Designing a minibinder against aspartate 1-decarboxylase

The target is bacterial aspartate 1-decarboxylase.

Target sequence: MKKSFLSSKIHKATVTDTQLDYEGSCEIDISLLNAAGISVHEKVDIYNITNGERFTTYAIEGKPETGNICLNGACCHKASIGDKIIICTYADMDIKEIKNHKPKIIHVDDKNRILDSNNFDNMSLVE

Starting binder sequence: GGGRRRRLRRRRRRDLKIEPYYIRQYAKFKRKAKKTKTPKMRRFFEKKIRETEEELAEVRRRLAEIEAELQ

Folding the sequences together gives this model.
């Protein structure tokens, strides 16, 4: 039996741009995607802390090491530049896999730079 | 001095990541411009292609300058 579990999270990121005329997607600095273990074209659920909106889209590659996060298409009606968001992915896992599963969670500053702390990895596993 | 060379190497490392990103973006927008059926979207992708060409030229220029200074 498979259940859906948190796979990756980018916590409290800042929306840096919007582009209405492009296909619906979330363009994310590829360095952030790599650090969070999110693949290009992977489904992402986005929760807007600032306004309470929730929506689903997919990740596309953004310019590396810029901190850019751009919402494209209709989802830009759900956020404004400067909004704080949580970007999540989920994976279907067999119950046997759950025991060894450790979601990848990254925290970023106001410029979407990864906060350098070994404690985040440990805190993700705190039990 | 040594600080300048260290900064140049950091810039090179960053730009070596940025260049292939723009190469991929160029290929993507070329495909989308070819596939689109509407003039509005074709103009949008053509604009993106031009912007990507400008960015790619700029990063290549920076890399050439850095390589010359480090040689």
């Amino acid at each position: 039996m498979k259940k859906s579990f948190l796979s990756s999270k980018i916590h409290k990121a800042t929306v840096t741009d919007t582009q209405l005329d492009y296909e619906g997607s979330c363009e994310i600095d590829i360095s952030l995607l790599n650090a969070a273990g999110i693949s290009v074209h992977e489904k992402v659920d986005i929760y807007n802390i600032t306004n309470g909106e929730r929506f689903t889209t997919y990740a596309i590659e953004g310019k590396p090491e810029t901190g850019n996060i751009c919402l494209n298409g209709a989802c830009c009606h759900k956020a404004s530049i400067g909004d704080k968001i949580i970007i999540c992915t989920y994976a279907d896992m067999d119950i046997k896999e759950i025991k060894n599963h450790k979601p990848k969670i990254i925290h970023v500053d106001d410029k979407n730079r990864i906060l350098d702390s070994n404690n985040f990895d440990n805190m993700s596993l705190v039990e | 001095g040594g600080g300048r060379r260290r900064r140049l190497r950091r810039r090179r490392r960053r730009d070596l990541k940025i260049e292939p990103y723009y190469i991929r973006q160029y290929a993507k927008f070329k495909r989308k411009a070819k596939k689109t059926k509407t003039p509005k979207m074709r103009r949008f992708f053509e604009k993106k292609i031009r912007e990507t060409e400008e960015e790619l030229a700029e990063v290549r220029r920076r890399l050439a300058e850095i390589e010359a200074e480090l040689q």

Every structure and binding outcome here is a prediction from a modelled interface, not a measurement.

Q: Binder Lys48, in helix 2, grazes target Gln19. Is the K48M variant likely to gain or lose affinity?

A: It is predicted to lose affinity, so the starting design stays. Met48 makes no lasting target contact, which suggests that a polar tip suits this spot better.

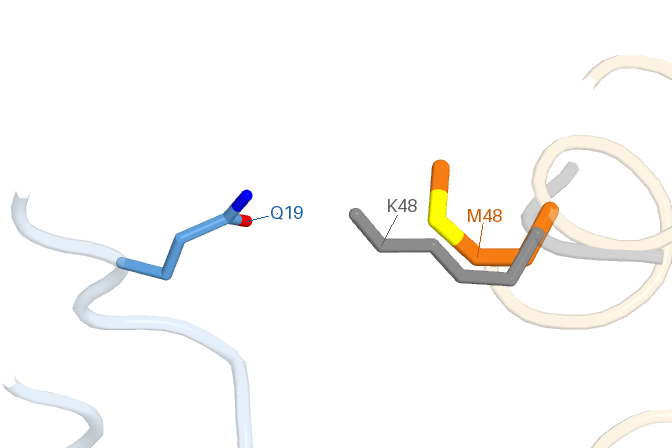
K48M near target Gln19, with the old side chain gray, the new one orange and target residues blue. In every panel, a dashed line is a polar contact in that particular model; a bond that most other predictions lack is treated as absent in the text.

Q: In binder helix 1, Ile18 rests against target Lys63, while Lys32 lies against target Tyr22 and forms a salt bridge with Glu23. How would you characterise the outcome of I18R/K32Y?

A: Predicted binding is greatly impaired, and no reliable bound arrangement emerges. Arginine may repel target Lys63, and tyrosine cannot keep the salt bridge, but their effects cannot be separated.

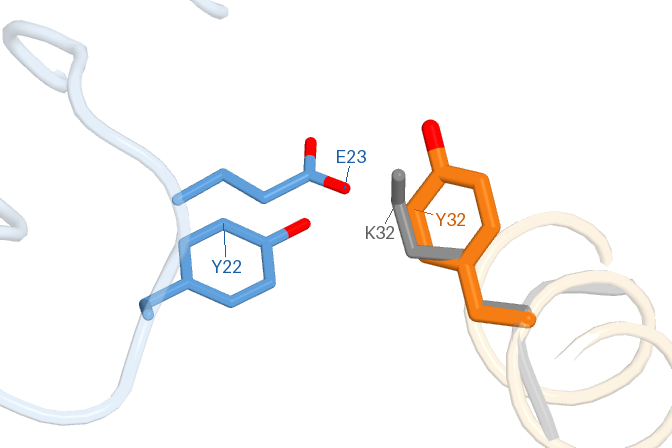
K32Y with target Tyr22 and Glu23.

Q: Binder Phe29, in helix 1, sits against target Tyr22. How does F29D fare against the best design so far?

A: It fares worse in the prediction. Asp29 only brushes that ring, and binder Lys32 loses its contact with it, although binder Met41 now meets target Asp21. A small charged group is probably a poor substitute for an aromatic partner.

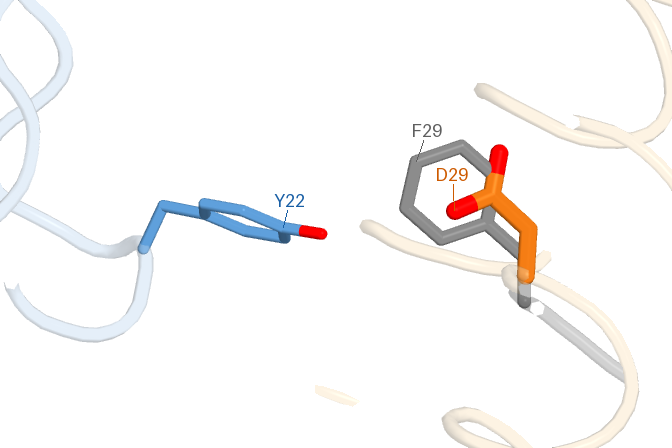
F29D beside target Tyr22.

Q: In binder helix 1, Arg10 has no lasting target contact and Ile18 touches target Lys63. Would I regret ordering R10E/I18F?

A: No, predicted binding improves, and both replacements are carried forward. Phe18 reaches target Pro64 as well as Lys63, while binder Lys17 leaves Pro64. Glu10 sits near the like charge of target Glu65. The broader ring is a plausible source of the gain, but neither replacement is tested alone.

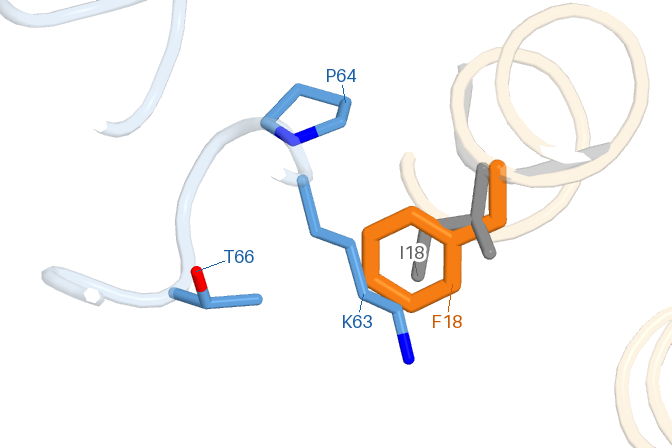
I18F with target Lys63, Pro64 and Thr66.

Q: Binder Arg13, in helix 1, forms a salt bridge with target Glu65. Is R13Y likely to gain or lose affinity?

A: It is expected to lose affinity. Tyr13 finds no stable partner on the target. Binder Glu10 is no longer close to Glu65, but any relief from repulsion seems outweighed by the lost salt bridge.

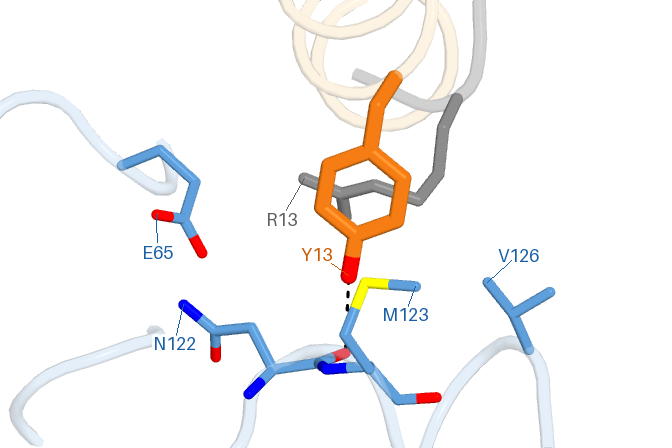
R13Y with target Glu65, Asn122, Met123 and Val126.

Q: Binder Phe18 covers target Lys63 and Pro64. Its helix 1 neighbour Tyr21 lies along target Glu61, Gly62, Lys63 and Pro64 and hydrogen-bonds to the Lys63 backbone. What is the outcome of F18M/Y21A?

A: Modelled binding is severely impaired, and the binder cannot be placed with confidence. Removing both rings probably strips away much of the surface that fits this stretch of the target.

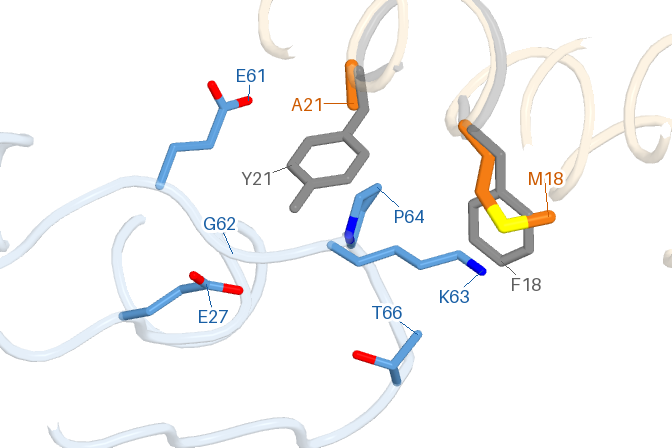
F18M/Y21A with target Glu27, Glu61 to Pro64, and Thr66.

Q: How does Y21A fare alone, removing the binder ring that lies along target Glu61 to Pro64 while keeping binder Phe18?

A: It is predicted to fare far worse, again without a dependable bound structure. Losing this side chain is enough by itself, which points to Tyr21 as an anchor.

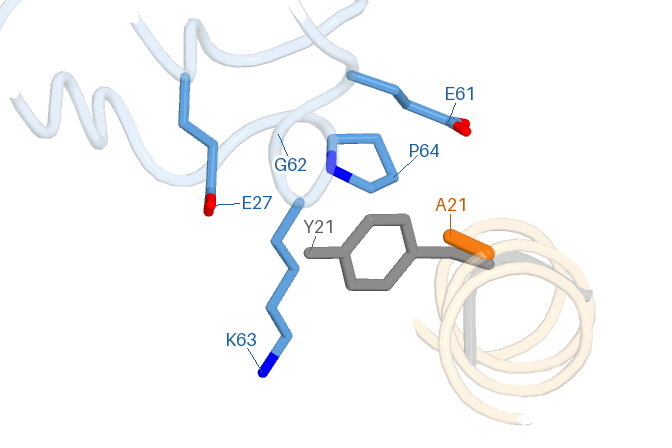
Y21A with target Glu27 and Glu61 to Pro64.

Q: Binder Arg13 pairs with target Glu65, and binder Met41, in helix 2, skims target Asp21. Is R13H/M41N an order I would regret?

A: Probably, since predicted binding gets worse. His13 hardly reaches Glu65 and Asn41 holds no contact, though binder Lys17 regains target Pro64. Short, mostly neutral histidine is likely a poor partner for glutamate, but Asn41 may also contribute.

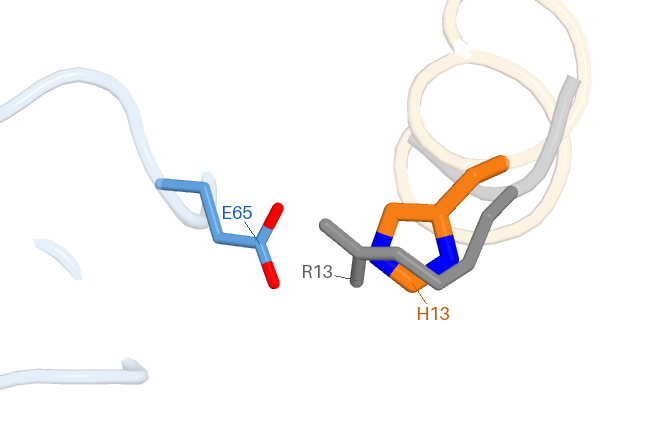
R13H beside target Glu65.

Q: Binder Tyr21 offers target Glu61 to Pro64 both a ring and a hydrogen bond. Is Y21N likely to gain or lose affinity?

A: A large loss is predicted, with no trustworthy placement of the binder. Asparagine can form hydrogen bonds, but presumably lacks the reach and flat surface needed here.

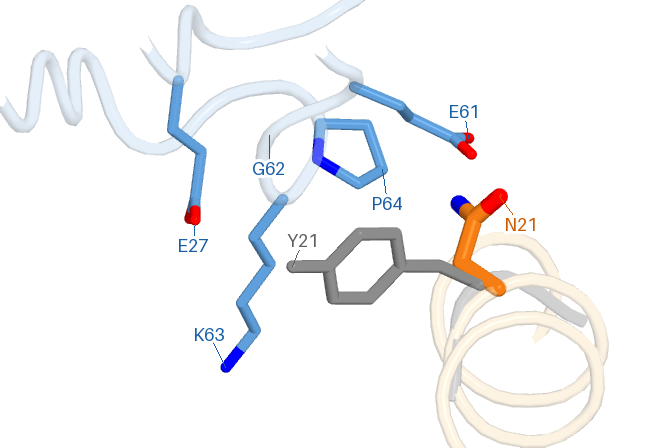
Y21N with target Glu27 and Glu61 to Pro64.

Q: Binder Arg13 forms a salt bridge with target Glu65, as binder Lys40, in helix 2, does with target Asp21. How would you characterise R13K/K40F?

A: Computed binding is impaired. Lys13 keeps the charge but not the contact, while Phe40 leans on Asp21 without pairing with its charge. Either lost bridge could explain the result, and arginine's longer reach may be what engages Glu65.

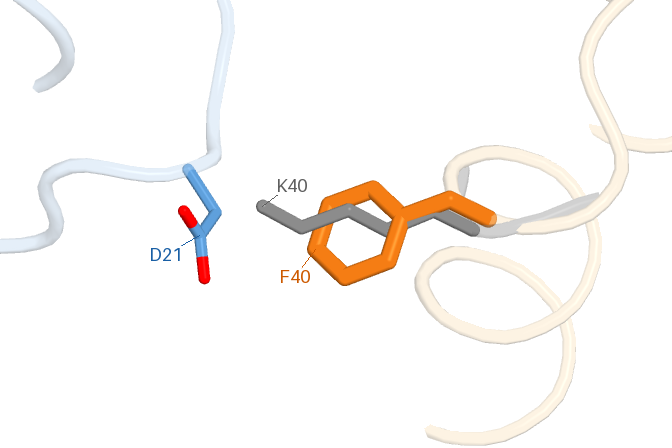
K40F beside target Asp21.

Q: In helix 1, the binder's own Tyr22 touches and hydrogen-bonds to target Lys63, while binder Lys28 grazes target Tyr22 and Ile60. How does Y22Q/K28R compare with the best design so far?

A: It is predicted to fare worse. Gln22 keeps only a faint contact with Lys63. Yet Arg28 rests on and hydrogen-bonds to target Tyr22, binder Arg14 bonds to the target Glu65 backbone, and binder Glu55 pairs with target Lys63. Given these gains, the contacts do not readily explain the loss.

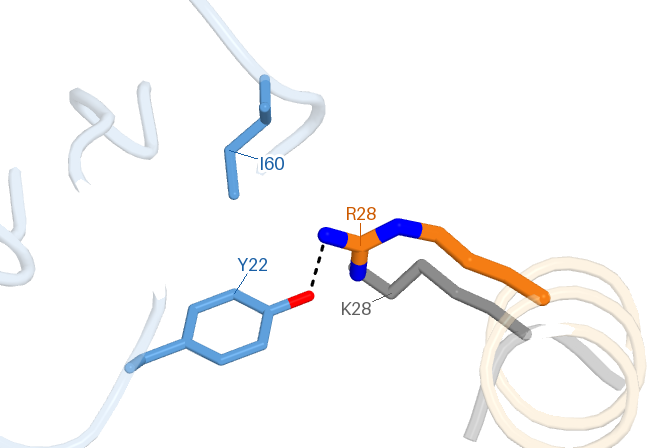
K28R with target Tyr22 and Ile60.

Q: Binder Gln25, in helix 1, makes only glancing contact with target Glu61. Would I regret ordering Q25V?

A: Not really, as predicted binding is about unchanged, though the replacement is not kept. Val25 has no persistent target contact, so the original touch probably adds little.

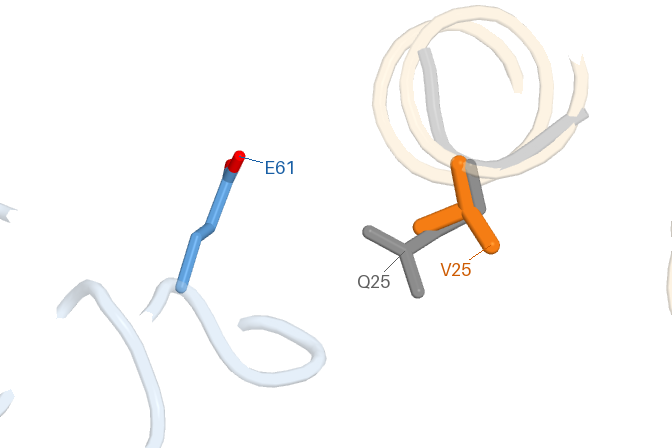
Q25V near target Glu61.

Q: In binder helix 1, Arg14 brushes target Glu65 and Lys17 forms a salt bridge with it. Is R14Y/K17M likely to gain or lose affinity?

A: It is predicted to lose affinity. Both new side chains lie against Glu65, Met17 also meets target Pro64, and binder Glu10 is no longer near Glu65. The added packing may not repay the removal of both positive charges beside an acidic residue.

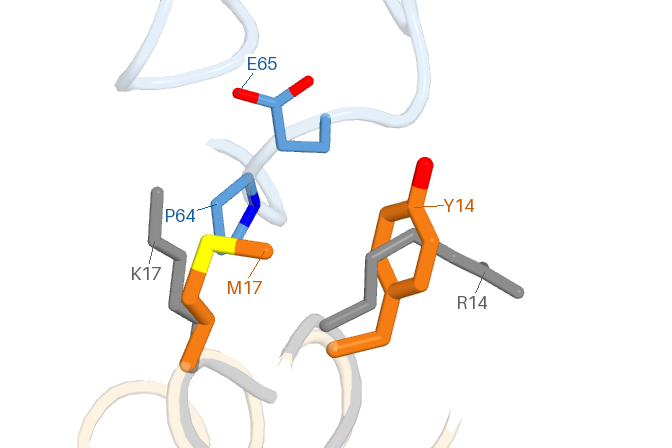
R14Y/K17M with target Pro64 and Glu65.

Q: Binder Phe18 rests on target Lys63 and Pro64, while binder Glu55, in helix 2, has no regular target partner. What is the outcome of F18L/E55M?

A: Predicted binding is greatly impaired, leaving no credible complex to inspect. Leucine may fail to replace the ring's flat surface, but an effect of Met55 cannot be excluded.

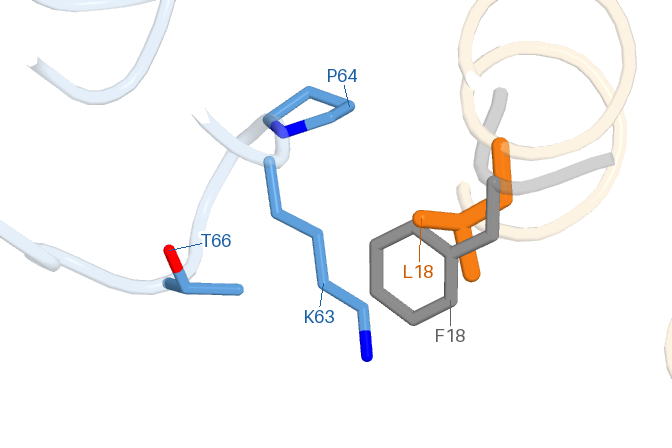
F18L with target Lys63, Pro64 and Thr66.

Q: Binder Tyr21 spans target Glu61 to Pro64, and binder Arg24, a turn along helix 1, forms a salt bridge with Glu61. How does Y21T/R24Y fare?

A: It fares far worse in the model, with no convincing bound position. This matches the other variants lacking Tyr21, so the separate cost of losing the salt bridge is unknown.

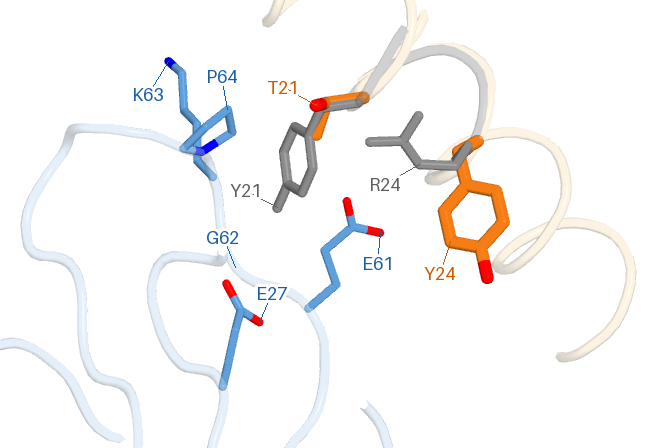
Y21T/R24Y with target Glu27 and Glu61 to Pro64.

Q: Binder Lys17 pairs with target Glu65, and binder Phe45, in helix 2, sits against target Tyr22. Is K17L/F45Y an order I would regret?

A: No, it improves predicted binding and becomes the best design so far. Leu17 lies against Glu65. Tyr45 keeps the ring contact and adds a hydrogen bond to target Glu23, while binder Lys32 comes off target Tyr22. The new hydroxyl plausibly helps, though the credit belongs to the pair.

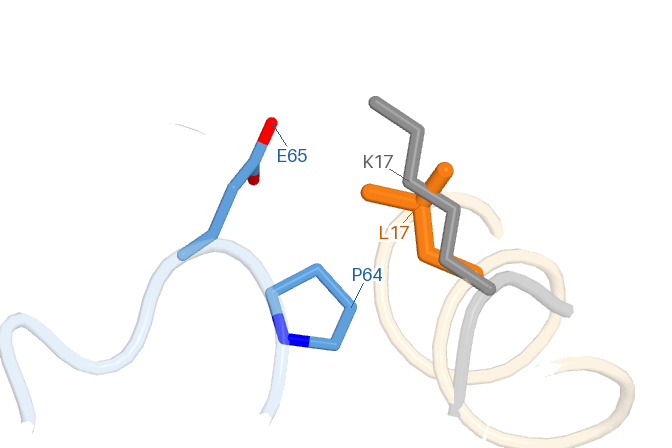
K17L with target Pro64 and Glu65.

Q: Binder Phe44, in helix 2, leans on target Tyr22. Is F44I likely to gain or lose affinity?

A: It is predicted to gain affinity and is carried forward. Ile44 sits against target Asp21 instead, and binder Lys48 gains a hydrogen bond to target Gln19. The smaller side chain may let helix 2 settle more closely against this loop.

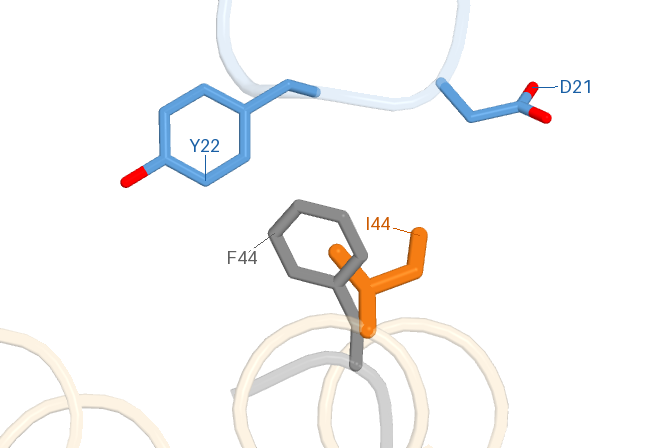
F44I with target Asp21 and Tyr22.

Q: Binder Tyr22 still touches and hydrogen-bonds to target Lys63. How would you characterise Y22D?

A: Predicted binding is essentially unchanged, and the tyrosine stays. Asp22 makes no sustained target contact, while binder Tyr45 gains packing against target Glu23. The tyrosine's contacts appear dispensable, or else are compensated.

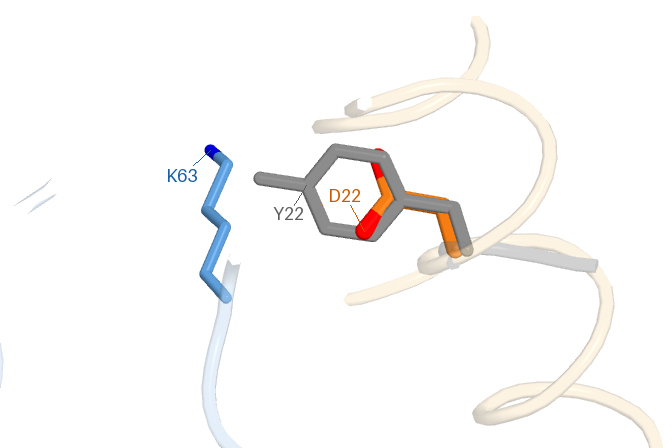
Y22D near target Lys63.

Q: Binder Phe18 covers target Lys63 and Pro64, and binder Ile44 meets target Asp21. How does F18I/I44F, which restores both starting residues, fare against the best design so far?

A: It is predicted to fare worse. Ile18 touches only Lys63, and Phe44 returns to target Tyr22. Binder Leu17 loses target Glu65, binder Lys40 its salt bridge to Asp21, and binder Lys48 its contact with target Tyr22. The fit seems to loosen along both helices.

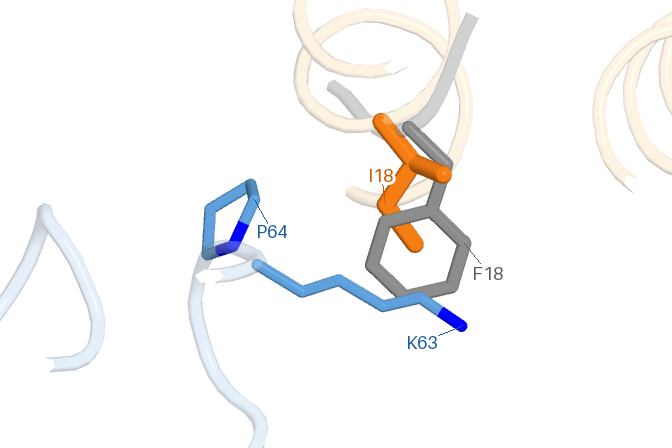
F18I with target Lys63 and Pro64.

The best design overall carries R10E/K17L/I18F/F44I/F45Y. It is predicted to bind far better than the starting design, with a confidently modelled interface.

Final binder sequence: GGGRRRRLRERRRRDLLFEPYYIRQYAKFKRKAKKTKTPKMRRIYEKKIRETEEELAEVRRRLAEIEAELQ

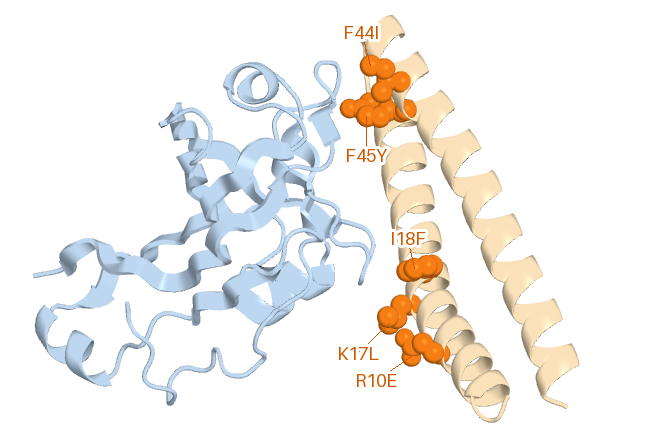
The final complex, with the target pale blue, the binder pale orange and side chains that differ from the start as orange spheres.

Along target Glu61 to Glu65, the predictions favor rings flanked by positive charges. Binder Tyr21 is the clearest anchor, with Phe18 over target Lys63 and Pro64 and nonpolar Leu17 against Pro64 and Glu65. On either side, binder Arg13 and Arg24 form salt bridges with target Glu65 and Glu61, respectively.

Along target Gln19 to Glu23, they favor aromatic binder residues, Phe29 and Tyr45, against target Tyr22, and the smaller hydrophobic Ile44 against target Asp21. Polar partners surround these: binder Lys32 and the Tyr45 hydroxyl for target Glu23, binder Lys40 for target Asp21, and binder Lys48 for target Gln19.

The predictions argue against small side chains at binder position 21, aspartate at 29 and methionine at 48. Every variant that gives up Arg13 or Phe18 also does worse, although most carry a second replacement. Binder positions 22 and 25 tolerate at least some change, and extra contacts alone do not ensure better predicted binding.